Q: The target is a sterol carrier protein from an unclassified Caballeronia, with this sequence: MTQTPPDHAPIPARAWFQRFAGHLEQDDDFRAHGRWLTARIAYRCDQQTVVMQIDRGIVLDVVEGYSESDYLISGTREQWNVLFEAGWGLVRLYRTGTLTVRADPVRLMQNWKALFFITEAMRHFSGHA

The binder is a nanobody that starts as: QVQLQESGGGLVQPGGSLRLSCAASGSDFIFDVMGWYRQAPGKQRELVAAISLAGNSNYADSVKGRFTISRDNAKNTVYLQMNSLKPEDTAVYYCTAVLMLLDEDYWGQGTQVTVSS

Predicted structure:
Amino acid sequence: MTQTPPDHAPIPARAWFQRFAGHLEQDDDFRAHGRWLTARIAYRCDQQTVVMQIDRGIVLDVVEGYSESDYLISGTREQWNVLFEAGWGLVRLYRTGTLTVRADPVRLMQNWKALFFITEAMRHFSGHA
Amino acid sequence: QVQLQESGGGLVQPGGSLRLSCAASGSDFIFDVMGWYRQAPGKQRELVAAISLAGNSNYADSVKGRFTISRDNAKNTVYLQMNSLKPEDTAVYYCTAVLMLLDEDYWGQGTQVTVSS
């Protein structure tokens, strides 16, 4: 059984991601760039993982623990804090190696904006809390 | 300012091999994705192979097991090793590179590969 982090921690708290899902579906930038996104996105912080299952821009499920996914975005707690505290976007985090993104390169080219705006929405939602 | 230069094309017999290279110049950034497309006369351009900065690759089904994509980030260069070539591989091969930060795709001028007996 994987450990559930505290509810106030953004990654990888399943409860946090469940609340975030409602925010994401209302985010204008994500709606513009991710409305047709159908994917399983794994978010890993240290050894703990949450998977968001998205169908045409709607979060269908949030699952704790690693499972087969189209995108794996991973890093340590300190590396994820660069997103939340320093305000770096996903592309910069990926290019500097601060977060690792494992994905089929064609899917990455097609959907990187959607992925980018999910992480932007995460940062904005986290500041709200 | 970004220029992609392909090399390594040519005429080869069926069953033969070629190695394509594509060097990028004019960019201060390592590309997020590099790849190869091909276009045969009268057909639409199709993906052959792509490779991400992290090293993940994708291949067209028609080339899996015969072609290998690789990249050298220090040289800003992508390679395509093409083995067991068939006449249906005859096409102009185009190098591509993507900078996601700038939302830009770059294309080379193309190199002809001709496979005929």
């Amino acid at each position: 059984m994987t450990q559930t982090p505290p509810d106030h921690a953004p990654i990888p708290a399943r409860a946090w991601f469940q609340r975030f899902a409602g925010h994401l579906e209302q985010d204008d930038d994500f709606r513009a760039h991710g409305r047709w996104l159908t994917a399983r996105i794994a978010y890993r912080c240290d050894q703990q993982t949450v998977v968001m299952q998205i169908d045409r821009g709607i979060v269908l499920d949030v699952v704790e623990g690693y499972s087969e996914s189209d995108y794996l975005i991973s890093g340590t707690r300190e590396q994820w804090n660069v997103l939340f505290e320093a305000g770096w976007g996903l592309v910069r985090l990926y290019r500097t190696g601060t977060l690792t993104v494992r994905a089929d390169p064609v899917r990455l080219m097609q959907n990187w904006k959607a992925l980018f705006f999910i992480t932007e929405a995460m940062r904005h939602f986290s500041g709200h809390a | 300012q970004v220029q992609l230069q392909e090399s390594g094309g040519g005429l080869v017999q069926p069953g033969g091999s070629l190695r394509l290279s594509c060097a990028a110049s004019g960019s201060d950034f390592i590309f997020d994705v590099m790849g190869w497309y091909r276009q045969a006369p009268g057909k639409q351009r199709e993906l052959v192979a792509a490779i991400s900065l992290a090293g993940n690759s994708n291949y067209a089904d028609s080339v899996k097991g015969r072609f290998t994509i690789s990249r050298d980030n220090a040289k800003n260069t992508v390679y395509l090793q093409m083995n067991s070539l068939k006449p249906e591989d005859t096409a102009v091969y185009y190098c591509t590179a993507v900078l996601m930060l700038l939302d830009e795709d770059y294309w080379g001028q193309g190199t002809q590969v001709t496979v005929s007996s």

Where does it sit?

A: On a largely helical patch that includes target Y94, R95, P105, M109 and W112. Both chains are numbered sequentially, without an antibody scheme. Every structure and effect on binding here is a computed estimate, presumably sensible but not measured.

Q: The first mutant is F29→Q/D32→E/L53→D/M100→W. In CDR1, F29 and D32 lie against target R95, D32 through a salt bridge. D32, L53 in CDR2 and M100 in CDR3 touch target Y94, and M100 also reaches V91 and W112. What happens?

A: A large predicted loss, with no reliable placement of the nanobody. The blame cannot be divided among the substitutions, and the starting design remains the parent.

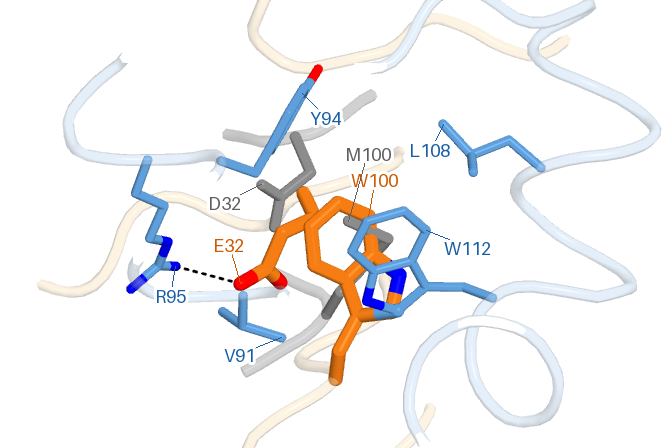
Binder M100→W/D32→E, old side chains gray and new ones orange, with target V91, Y94, R95, L108 and W112 in blue. Throughout, dashed lines are the polar contacts of just the one model drawn; the discussion ignores those that don't recur across predictions.

Q: What about V33→M? This CDR1 valine rests on target P105 and M109.

A: It is expected to hurt. The pose becomes uncertain, perhaps because methionine is too long for the space.

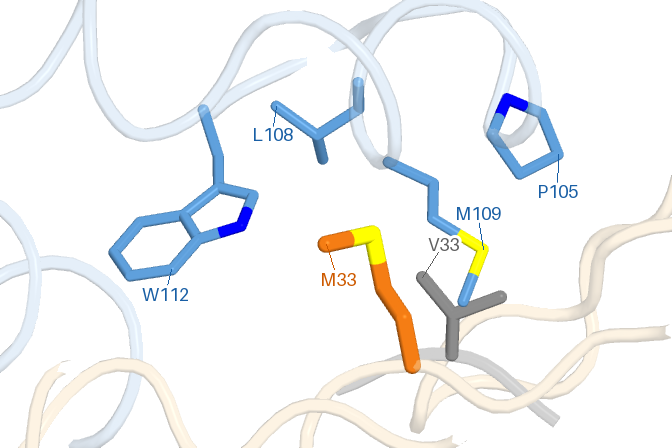
Binder V33→M with target P105, L108, M109 and W112.

Q: And M100→F, at the methionine touching target V91, Y94 and W112?

A: That is favored by the calculation and becomes the parent. The ring keeps target V91 and W112 and exchanges Y94 for L108 and M109. A rigid aromatic probably fills this hydrophobic hollow better than a flexible chain.

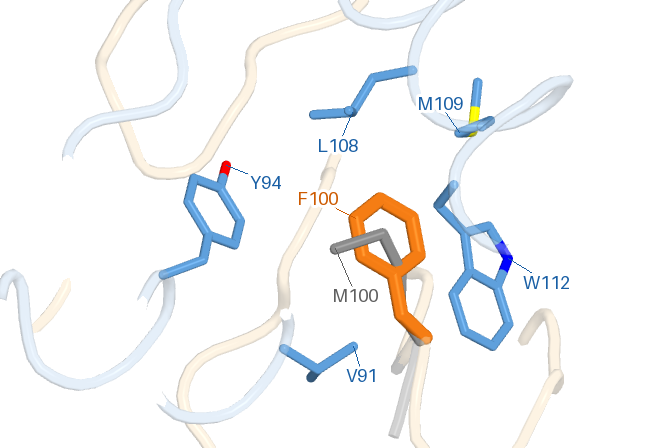
Binder M100→F with target V91, Y94, L108, M109 and W112.

Q: A50 in CDR2 sits against target P105. How does A50→G fare?

A: It is predicted to diminish binding sharply, and no dependable pose emerges. Losing the methyl group may leave a gap or loosen the backbone.

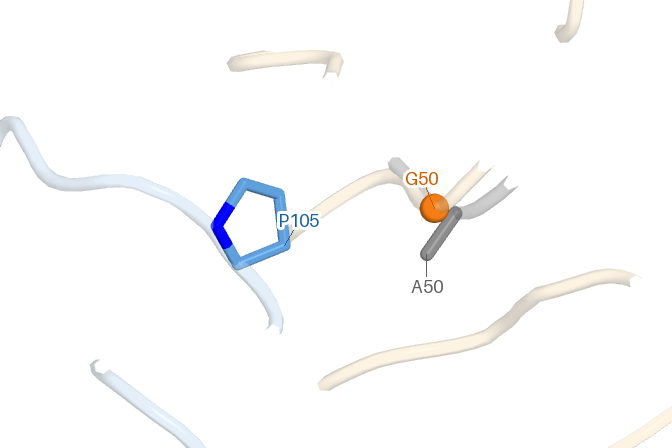
Binder A50→G with target P105.

Q: L53 leans on target Y94 and has a backbone hydrogen bond to it. What does L53→W do?

A: It is computed to be very unfavorable. There is no trustworthy pose to inspect, but the bulky indole may crowd that tyrosine.

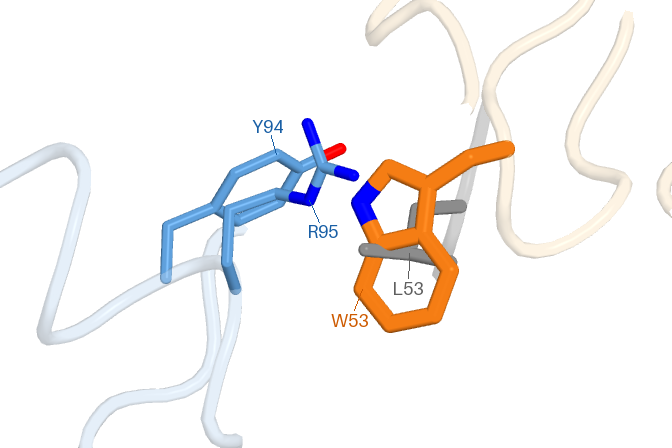
Binder L53→W with target Y94 and R95.

Q: D103 in CDR3 touches target W112 and forms a salt bridge with K113. What of D103→G?

A: A large predicted gain, carried forward with F100. The glycine only grazes target W112 and F116, and the nanobody shifts. Binder F29 now meets target Y94, D32 hydrogen-bonds to that tyrosine, and V33 reaches target L108. The salt bridge from binder D32 and the backbone hydrogen bonds from I30 and L53 disappear. Glycine may let the loop settle better, since F100 now reaches target L115 and F116.

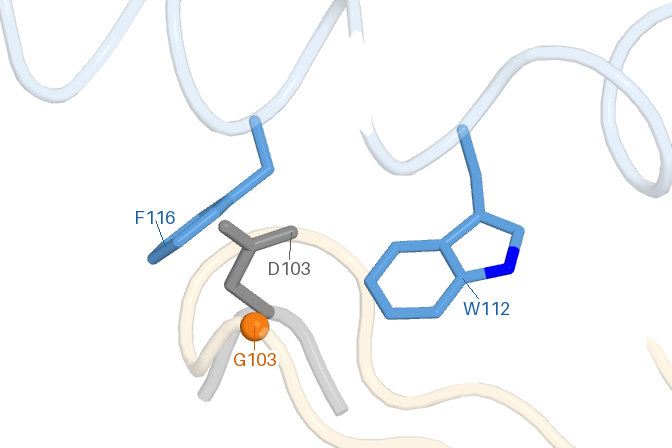
Binder D103→G with target W112 and F116, the old binder overlaid on the new pose.

Q: Next is F29→Y/G35→I/L101→I/G103→N. F29 and CDR3's L101 rest on target Y94, L101 with a backbone hydrogen bond too. G35 in CDR1 skims target M109, and G103 skims W112 and F116.

A: The calculation strongly disfavors it. In a shifted pose, Y29 meets target R95 and I35 presses on target M109, while I101 and N103 make only glancing contact. Framework Y37 loses its hold on M109, possibly displaced by I35, though no substitution is isolated.

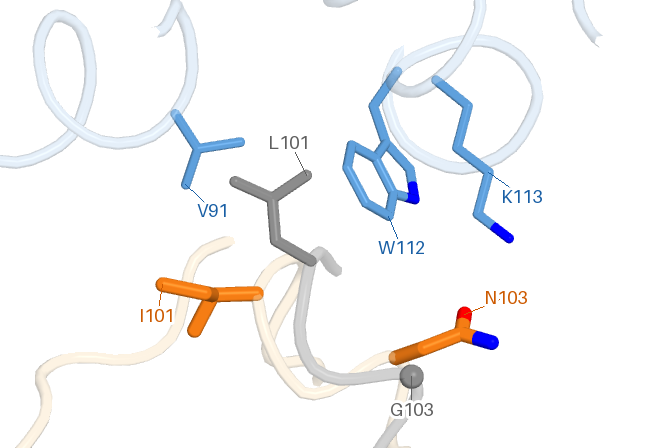
Binder L101→I/G103→N with target V91, W112 and K113, the old binder overlaid on the new pose.

Q: In the parent, F100 nestles among target I73, V101, W112, L115 and F116, its backbone hydrogen-bonded to Y94. What about F100→N?

A: It is expected to hurt badly, leaving no convincing pose. A small polar amide is presumably a poor replacement for a ring in such nonpolar surroundings.

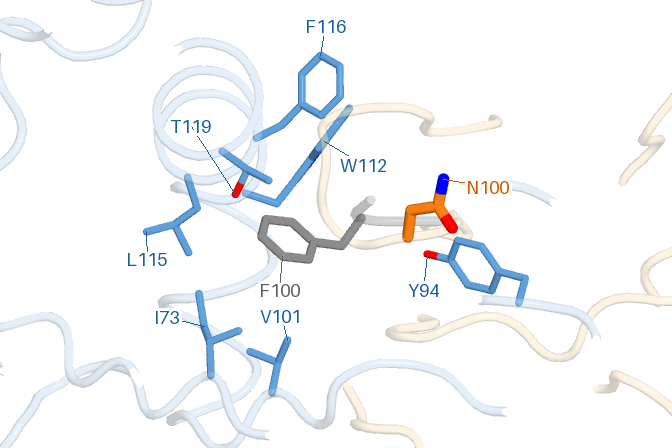
Binder F100→N overlaid on the parent's pose, with target I73, Y94, V101, W112, L115, F116 and T119.

Q: And G35→E, where the glycine just brushes target M109?

A: A large predicted loss, without a settled pose. Isoleucine here also belongs to a disfavored mutant, so space may be tight, and burying a charge would add to the cost.

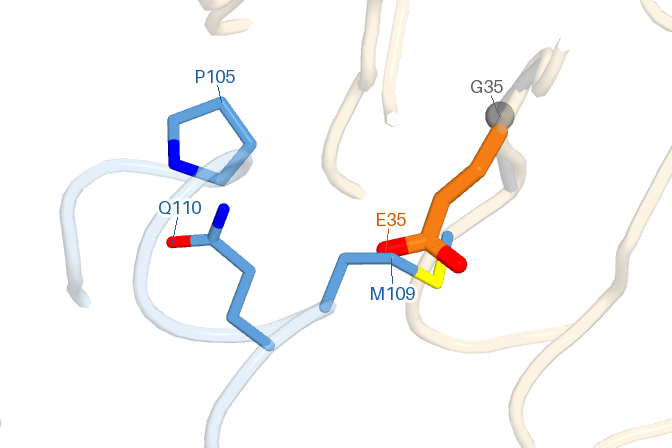
Binder G35→E overlaid on the parent's pose, with target P105, M109 and Q110.

Q: Consider A54→R/L99→D/L102→R/E104→R. A54 in CDR2 has no lasting contact. In CDR3, L99 touches target Y94, L102 touches target L90 and Y94, and E104 grazes target W112.

A: This is predicted to boost binding, and all four enter the parent. The pose moves, with R54 lying on target Y94 and hydrogen-bonding to the backbone of Y94 and R95. Binder D99 and D32 both form salt bridges with R95, and I30 regains its backbone hydrogen bond there, while F29 and D32 give up their Y94 interactions. Binder R102 and R104 hardly touch the target. The network around R95 plausibly explains the gain, but no single substitution can be credited.

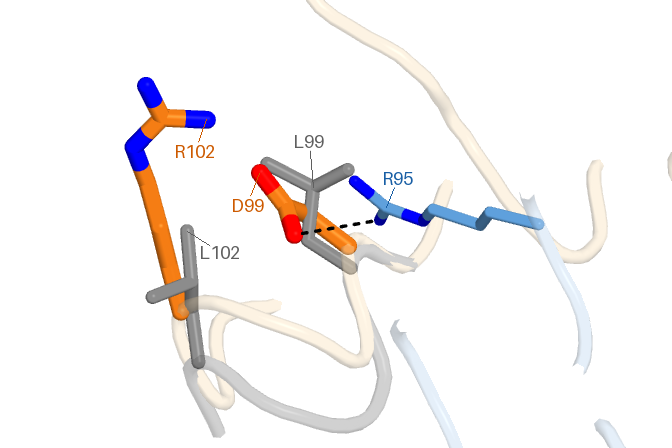
Binder L102→R/L99→D with target R95, the old binder overlaid on the new pose.

Q: With D32 now paired with target R95, what does D32→I do?

A: It is computed to be highly unfavorable. Isoleucine finds target Y94 and L108, but R95 also loses its salt bridge to binder D99 and its hydrogen bond to I30. The aspartate seems to organize its neighbors in this pose.

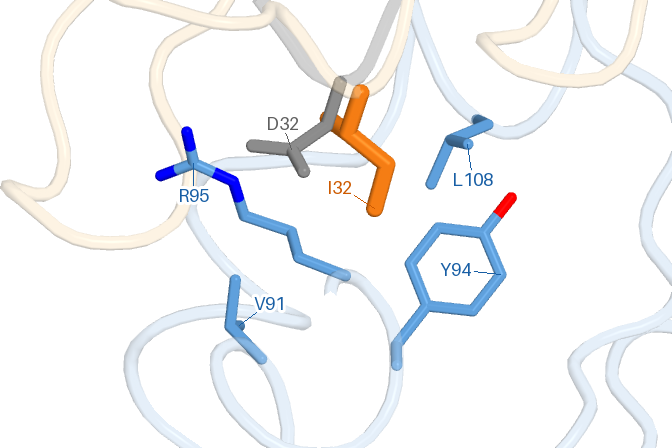
Binder D32→I with target V91, Y94, R95 and L108.

Q: And D32→Q, at the same salt bridge?

A: Again a large predicted loss. Glutamine merely brushes target T98, binder I30 lets go of R95, and L53 leaves target Y94. Polarity alone apparently cannot replace the short, charged side chain.

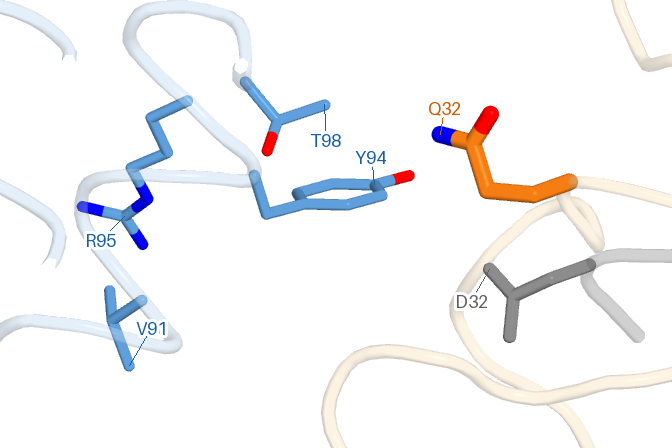
Binder D32→Q with target V91, Y94, R95 and T98.

Q: N56 in CDR2 hydrogen-bonds to the backbone of target A103. What about N56→D?

A: Predicted binding is essentially unchanged, so the parent stays. The bond goes and aspartate only skims target P105, suggesting that the bond contributes little.

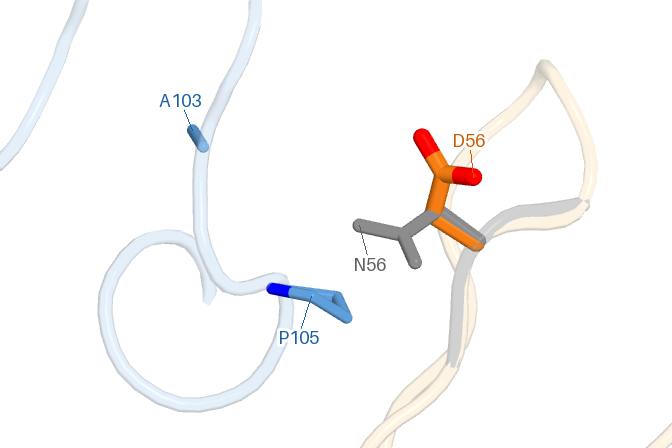
Binder N56→D with target A103 and P105.

Q: How about S52→L/S57→E/Y59→P/L101→F? In CDR2, S52 lightly touches target Y94 and P105, S57 grazes P105, and Y59 grazes V106. Binder L101 now rests on target V91 and R92.

A: The calculation is about neutral, and the parent is kept. L52 settles on target P105 and L108, E57 on target R102, and P59 on target D104 and P105. However, F101 makes only faint contact, and binder N56 and N58 lose hydrogen bonds. Gains and losses may cancel.

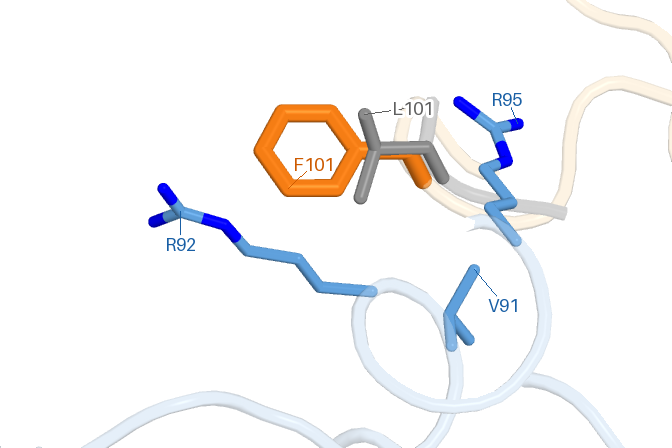
Binder L101→F with target V91, R92 and R95.

Q: And N56→Y, replacing the asparagine bonded to target A103?

A: No appreciable change is predicted, and it is not adopted. Tyrosine scarcely reaches target P105, which fits a tolerant position at the rim.

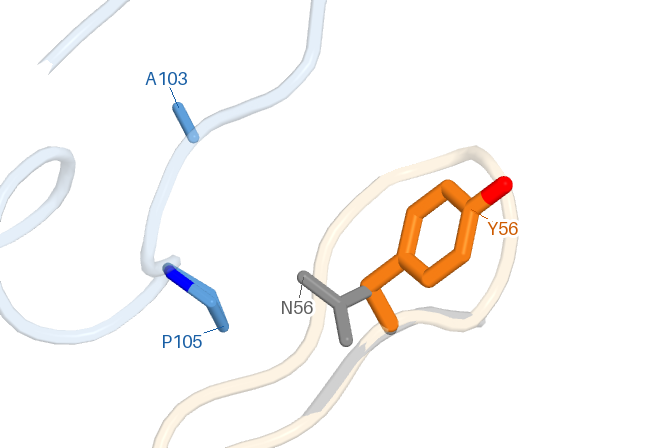
Binder N56→Y with target A103 and P105.

Q: Which design comes out best overall?

A: The one carrying A54→R/L99→D/M100→F/L102→R/D103→G/E104→R, a large predicted gain over the start, with a confidently modelled interface. Its sequence is: QVQLQESGGGLVQPGGSLRLSCAASGSDFIFDVMGWYRQAPGKQRELVAAISLRGNSNYADSVKGRFTISRDNAKNTVYLQMNSLKPEDTAVYYCTAVDFLRGRDYWGQGTQVTVSS

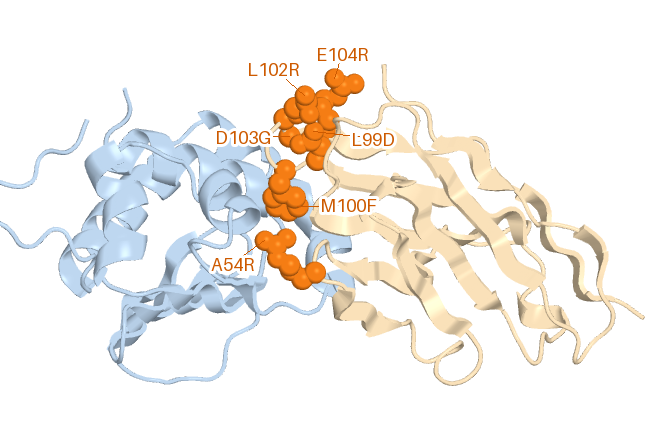
The final complex, target pale blue and binder pale orange, with side chains that differ from the start as orange spheres.

Q: So what does this target want from a binder?

A: The predictions favor a hydrophobic anchor beside a charged network. Phenylalanine at binder position 100 fits against target V91, L108, W112, L115 and F116, while binder V33, Y37, L47 and V98 surround target M109. Target R95 is best met by aspartate at 32, with D99 and R54 joining in as part of a favored group of substitutions. Glycine is preferred at 103, probably for the freedom it gives the loop, and position 56 is permissive.

They argue against a small polar residue at 100, a neutral one at 32, and glycine at 50. Extra bulk at 33, 35 or 53 also looks costly, so valine, glycine and leucine are the favored choices there.